Q: The target is Stress-response A/B barrel domain-containing protein: MESKLTSAGRKEPAAIIHIVRFKLKPGADPTKVQEAIAQLHKMGREIDSVRSYCVGQDVGGDYNMSASFSFDDMAGYAEYLHSPIHRKVDEIGLPLLDDMISFDITSDDDPEIADQISEMHRARYAGDEELVKLVGSLKSYTGSGFER

The starting design is a 94-residue minibinder: MSREERRERNERRGEFWLDILSDLAERRVSPEKAAEYRRVAEEAIEEAIELAPDRANEINIEIVAELLDALAADEDNLDELLERLRRKVRRRAR

The predicted pose of the binder on its target:
């Protein structure tokens, strides 16, 4: 997990953490799984608005792997969601999964933030028919955008 | 969460996917035909909420994905399409 220090040398809490947990299909192609993992790392390292990230084994539940990405604000979260790297992860990764869950943790106390997250995800799907079809192939899906 | 709050959540989630369907359909067909597809989706989603409230969101996505395929294939028999969707919902609810 990478973190960024403030000018005072103290760690600042991330305002938003986006967490995704993945359950692989039986027999998922290991080469494609490794490619998807590489792209998850690329998201964390190359998307400028990601403050810190983690990709690895999911421990404690019925999922194989999980990832987290943190942001300073909604603009940073939007940059992450709209990145071509994120889109490639969706294309490679979603067909490998039976189940996916995502959720967000936020210290931002704006009463509208959940609705803002929901609208951001809605707008992303409304612009991308192929993405809707990709998520429609999941057996189970719960996401940050519609858990309100 | 109360039963009423859960029902409201399921309805909001249904509306989320209905709005997505409408936006995508309106890129391809007239607003009138898009509205017809939306009404078919509303009926299928309502049944998913009733029969499988714990799985409604996944079923809603499947409904929308199937309707996007039907729209691309220019299917015009909306009664048959709705019946096909209702069979899917009932199968998924088991």
């Amino acid at each position: 997990m990478e973190s960024k220090l403030t000018s005072a040398g103290r760690k600042e809490p991330a305002a938003i953490i986006h967490i995704v947990r993945f359950k692989l299909k039986p027999g998922a192609d290991p080469t494609k799984v490794q490619e998807a993992i590489a792209q998850l790392h690329k998201m964390g390292r190359e998307i400028d608005s990601v403050r810190s990230y983690c990709v690895g084994q999911d421990v404690g539940g019925d999922y194989n792997m999980s990832a987290s990405f943190s942001f300073d604000d909604m603009a940073g979260y939007a940059e992450y969601l709209h990145s071509p790297i994120h889109r490639k992860v969706d294309e490679i990764g979603l067909p490998l999964l039976d189940d996916m869950i995502s959720f967000d943790i936020t210290s931002d106390d704006d009463p509208e933030i959940a609705d803002q997250i929901s609208e951001m995800h809605r707008a992303r799907y409304a612009g991308d028919e192929e993405l809707v079809k990709l998520v429609g192939s999941l057996k189970s899906y719960t996401g940050s955008g519609f858990e309100r | 969460m109360s039963r009423e709050e859960r029902r409201e959540r399921n309805e909001r989630r249904g509306e989320f996917w209905l709005d997505i369907l409408s936006d995508l359909a309106e890129r391809r067909v007239s607003p009138e035909k898009a509205a017809e597809y939306r009404r078919v989706a509303e009926e299928a989603i309502e049944e998913a909420i009733e029969l499988a409230p714990d799985r409604a969101n996944e079923i809603n996505i499947e409904i929308v994905a199937e309707l996007l395929d039907a729209l691309a294939a220019d299917e015009d028999n909306l009664d048959e399409l709705l019946e096909r969707l209702r069979r899917k919902v009932r199968r998924r609810a088991r």

How does it sit on the target?

A: Every structure and binding outcome here comes from prediction, not measurement. The binder covers the target's C-terminal region, and all residues numbered above 100 are the target's. On binder helix 1, Phe16, Trp17 and Ile20 gather around target Tyr125, with the aromatic pair also reaching Phe146. On helix 3, Ile61, Ala65 and Leu68 lie along the helical stretch from Glu129 to Gly136. Salt bridges and hydrogen bonds to the target backbone accompany this packing.

Q: What does D19Y do on helix 1?

A: The mutant is predicted to bind worse. Asp19 only grazes target Arg122, and the tyrosine version cannot be placed reliably, so the contacts leave the loss unexplained.

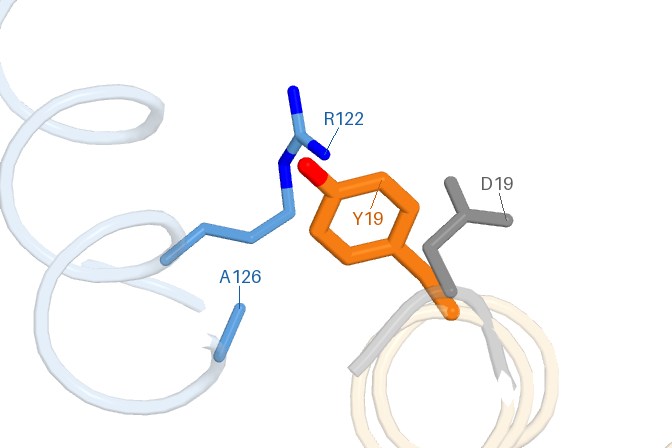
D19Y is shown near Arg122 and Ala126, with the old side chain gray, the new one orange and target residues blue. Each close-up shows one of several predicted models, with close polar atoms joined by dashes; the text goes by what most predictions agree on, which may be fewer bonds.

Q: And R13F, on the same helix?

A: It comes out behind in the prediction. Arg13 rests against target Phe146 and forms a salt bridge with Glu147. The mutant's pose is uncertain, but phenylalanine cannot keep that charge pair, a plausible cost.

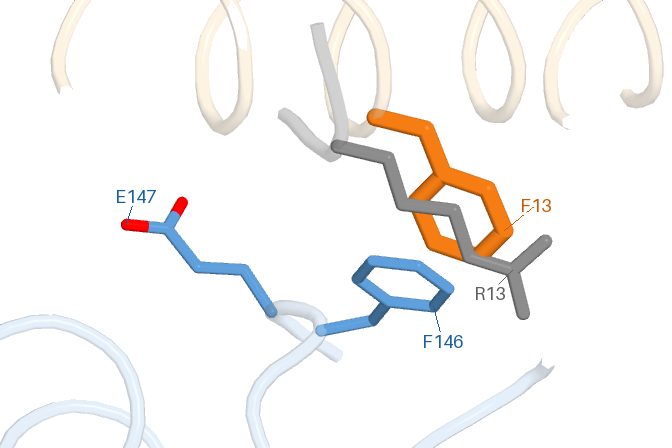
R13F is shown with target Phe146 and Glu147.

Q: What about E62W on helix 3?

A: It is predicted to be neutral, so the starting design remains the baseline. Either side chain just brushes target Gly136. Elsewhere, binder Val64 gains contact with Val132, while Asn57 loses its hydrogen bond to the Tyr141 backbone.

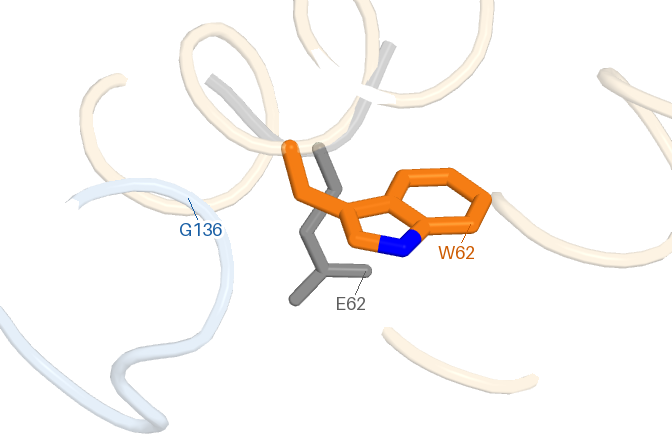
E62W is shown beside target Gly136.

Q: How does the charge reversal R9E fare on helix 1?

A: Predicted affinity is far lower. Arg9 hardly reaches target Glu147 and Arg148, and the mutant has no dependable pose. Such faint contacts do not explain so large a drop.

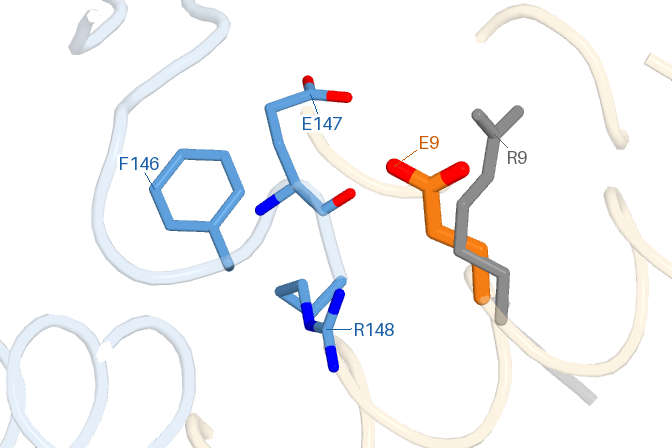
R9E is laid onto the earlier design's pose, near target Phe146, Glu147 and Arg148.

Q: What happens with A65E on helix 3?

A: This mutant is predicted to bind more weakly. Ala65 sits against target Lys133. Glutamate could in principle pair with that lysine, yet no trustworthy arrangement emerges.

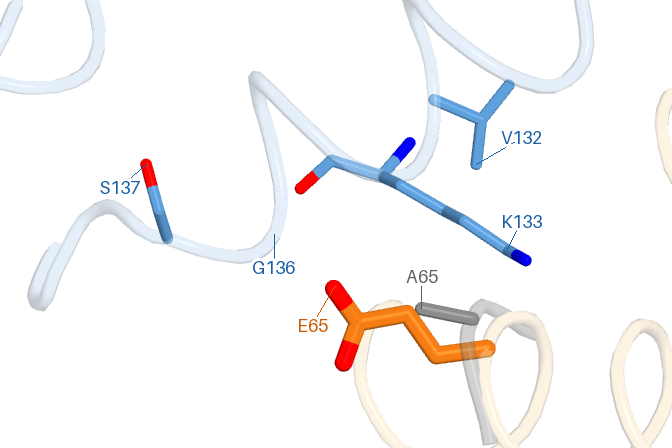
A65E is shown with target Val132, Lys133 and Gly136.

Q: And A65W?

A: It comes out far behind in the prediction, also without a reliable pose. Both replacements are bigger than alanine, suggesting that there is little room beside target Lys133.

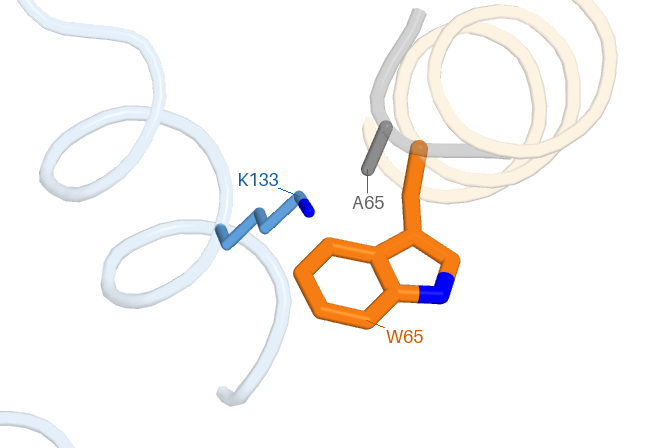
A65W is shown beside target Lys133.

Q: What does V64F do next door?

A: Predicted affinity is lower. Phenylalanine packs against target Val132, which valine only skims, but binder Trp17, Ile20 and Leu24 lose packing with Tyr125, Arg122 and Ala126, respectively. Despite some new contacts elsewhere, the larger ring may unsettle helix 1.

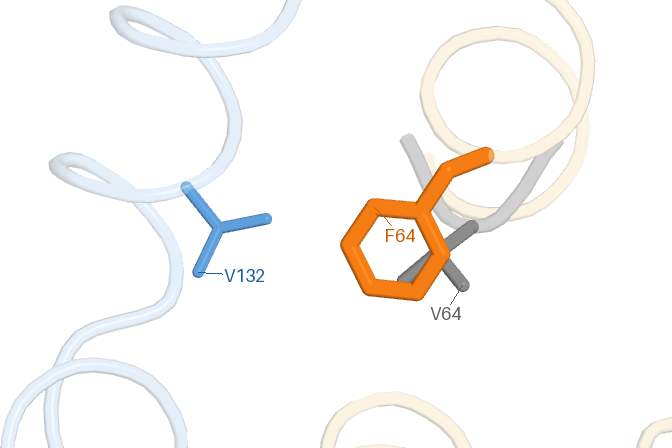
V64F is shown with target Val132.

Q: How about L24H on helix 1?

A: It is predicted to bind better and becomes the baseline. Histidine keeps leucine's packing against target Ala126 and Glu129 and adds hydrogen bonds to the backbone of Tyr125 and Ala126. Those bonds, impossible for a leucine side chain, probably help. Binder Trp17 also gains contact with Tyr141.

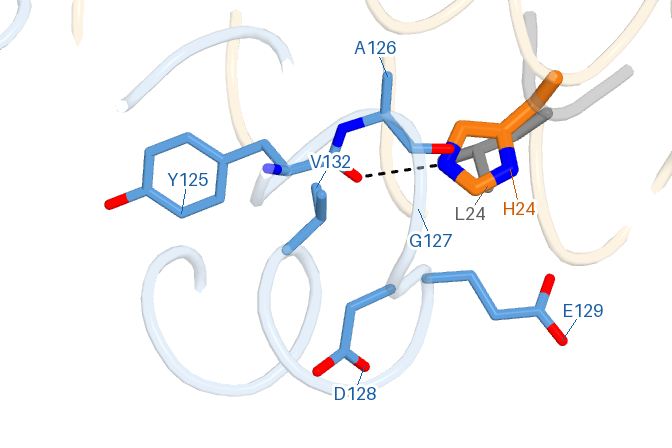
L24H is shown with target Tyr125, Ala126 and Glu129.

Q: With His24 in place, what does W17V do?

A: The mutant is predicted to bind far worse. Trp17, on helix 1, spans target Tyr125, Tyr141 and Phe146. Valine yields no convincing pose and is probably too small to bridge those aromatic rings.

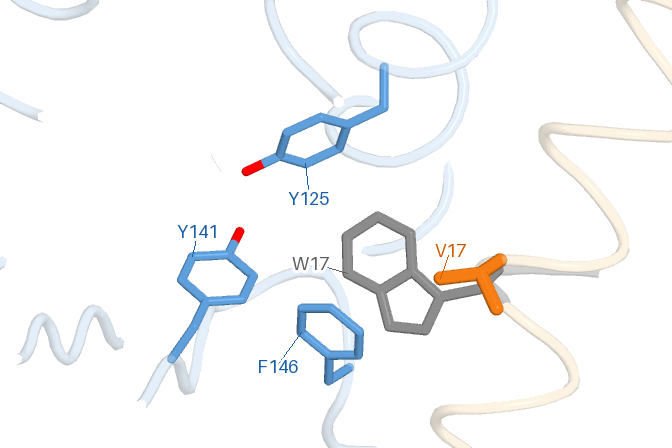
W17V is shown among target Tyr125, Tyr141 and Phe146.

Q: And E58Q on helix 3?

A: It comes out ahead in the prediction and joins L24H in the baseline. Glu58 touches target Ser140 and hydrogen-bonds to the Tyr141 backbone. Glutamine keeps these contacts, packs against Lys139 and also bonds to the backbone of Val135 and Leu138. Unlike a charged carboxylate, its amide can donate hydrogen bonds to backbone carbonyls, which likely suits this spot.

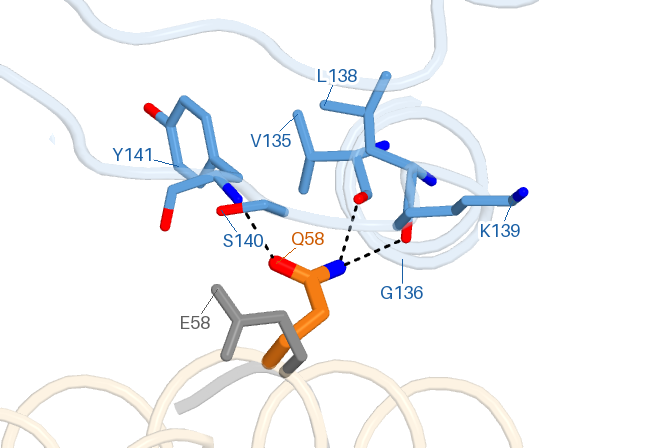
E58Q is shown with target Val135, Leu138, Lys139, Ser140 and Tyr141.

Q: What is the effect of F16L on helix 1?

A: The mutation is predicted to be deleterious. Phe16 contacts target His121, Arg122, Tyr125, Gly145 and Phe146, whereas leucine reaches only Phe146. Gains elsewhere, including a salt bridge from binder Arg9 to Glu147, apparently cannot replace the ring's broad packing.

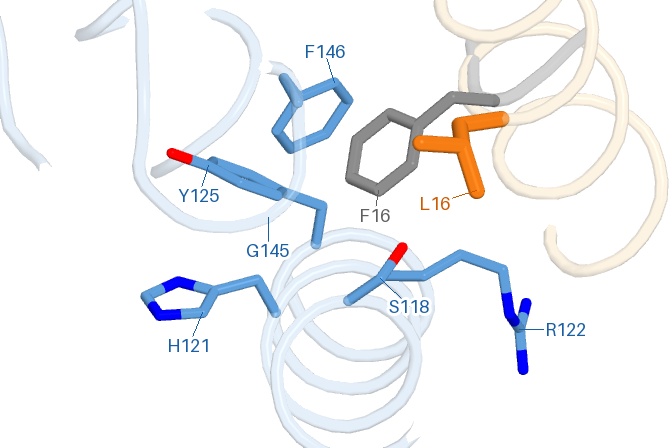
F16L is shown with target His121, Arg122, Tyr125, Gly145 and Phe146.

Q: What about I61L on helix 3?

A: It is predicted to bind more weakly. Both isomers touch target Val135, Gly136 and Tyr141, so their contacts offer no explanation. Side-chain shape may matter, as may binder Asp69 coming close to the similarly charged Glu129.

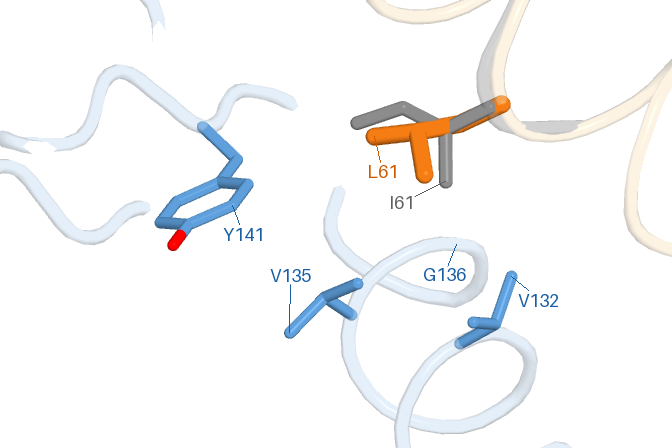
I61L is shown with target Val135, Gly136 and Tyr141.

Q: How does R28P fare on helix 1?

A: Predicted affinity falls steeply. Arg28 forms a salt bridge with target Glu129, and the mutant cannot be positioned with confidence. Proline removes the charge and tends to disrupt helices, and either effect could be responsible.

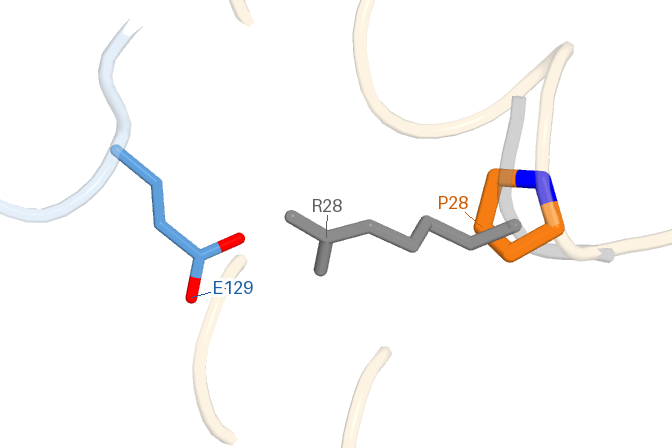
R28P is shown beside target Glu129.

Q: And L68M on helix 3?

A: This mutant is predicted to bind far more tightly and becomes the baseline, retaining His24 and Gln58. Methionine lies against target Glu129 and Val132, just as leucine does. Elsewhere, binder Arg9 pairs with Glu147, and Ile20 and Arg27 pack against Ala126, while His24 and Arg27 give up some backbone hydrogen bonding. The flexible, unbranched side chain may let the interface settle, though the contacts do not clearly account for so large a gain.

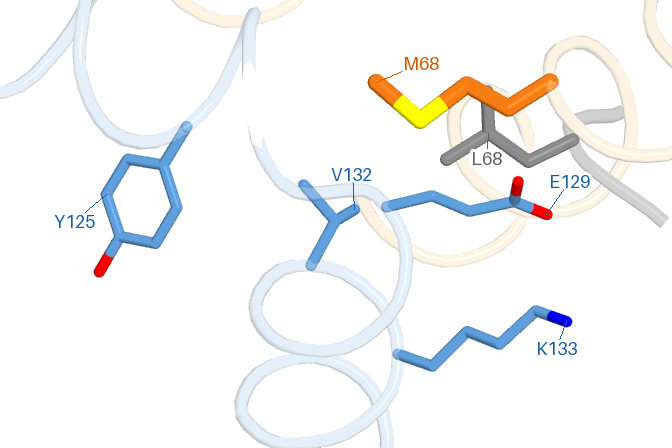
L68M is shown with target Tyr125, Glu129, Val132 and Lys133.

Q: What does I61A do on this baseline?

A: It is predicted to bind worse. Ile61 now packs against target Val132, Val135 and Gly136, while alanine merely grazes Val132 and Gly136. Binder Trp17 also loses Tyr125 and Tyr141, and Arg9 its salt bridge. Together with I61L, this suggests that both bulk and branching matter here.

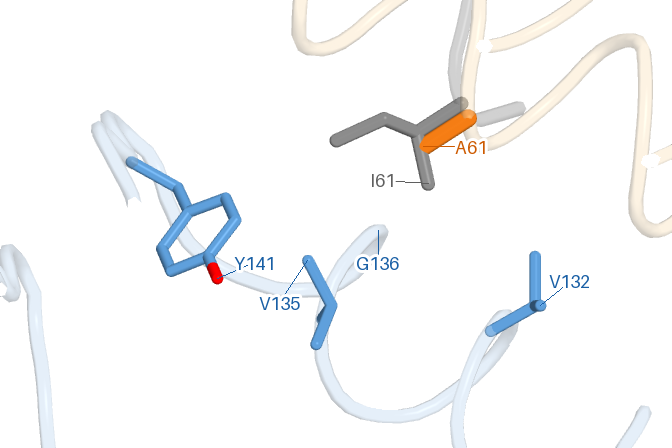
I61A is shown with target Val132, Val135 and Gly136.

Q: And R9E in this background?

A: It is predicted to be neutral, and the baseline stays. Arg9's salt bridge to target Glu147 disappears, as does that of binder Arg13, and Glu9 finds no lasting partner. The contacts do not explain why a mutation so costly in the starting design is tolerated here.

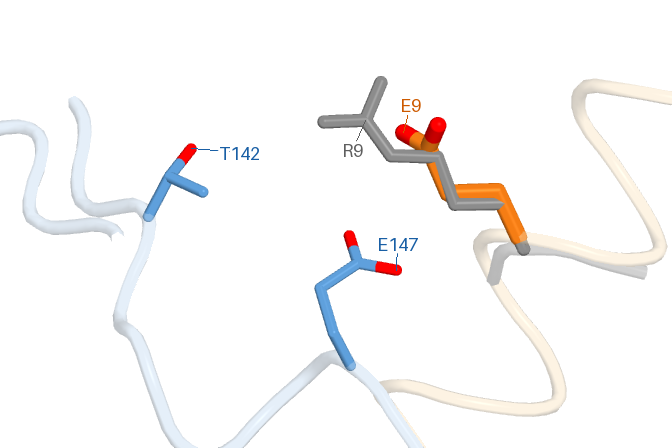
R9E is shown with target Thr142 and Glu147.

Q: Which design is best overall?

A: The one carrying L24H, E58Q and L68M, which has a confidently modelled interface and is predicted to bind far better than the start: MSREERRERNERRGEFWLDILSDHAERRVSPEKAAEYRRVAEEAIEEAIELAPDRANQINIEIVAELMDALAADEDNLDELLERLRRKVRRRAR

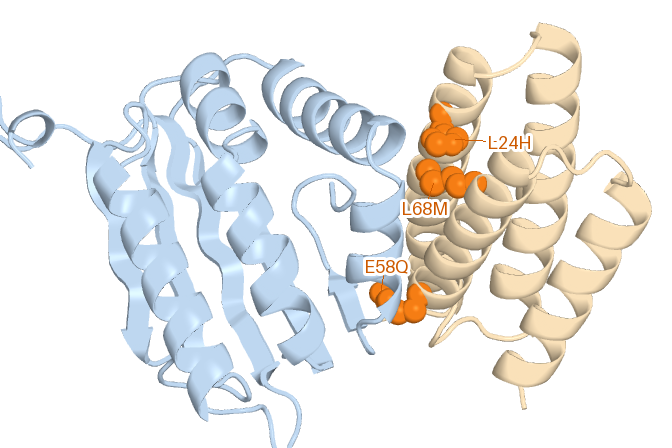
The final complex shows the target in pale blue and the binder in pale orange, with the side chains changed by L24H, E58Q and L68M as orange spheres.

Q: What does this target want from a binder?

A: The predictions favor large aromatics at binder positions 16 and 17, against target Tyr125 and Phe146. Along the target helix around Val132, they favor isoleucine at 61 and methionine at 68. They also reward side chains that hydrogen-bond to the target backbone: histidine at 24, by Ala126, and glutamine at 58, by Val135, Leu138 and Tyr141. Arginine is preferred to phenylalanine at 13, near Glu147, while the value of Arg9 depends on the background.

They disfavor shrinking 16, 17 or 61, changing the branching at 61, enlarging 64 or 65, and placing tyrosine at 19 or proline at 28.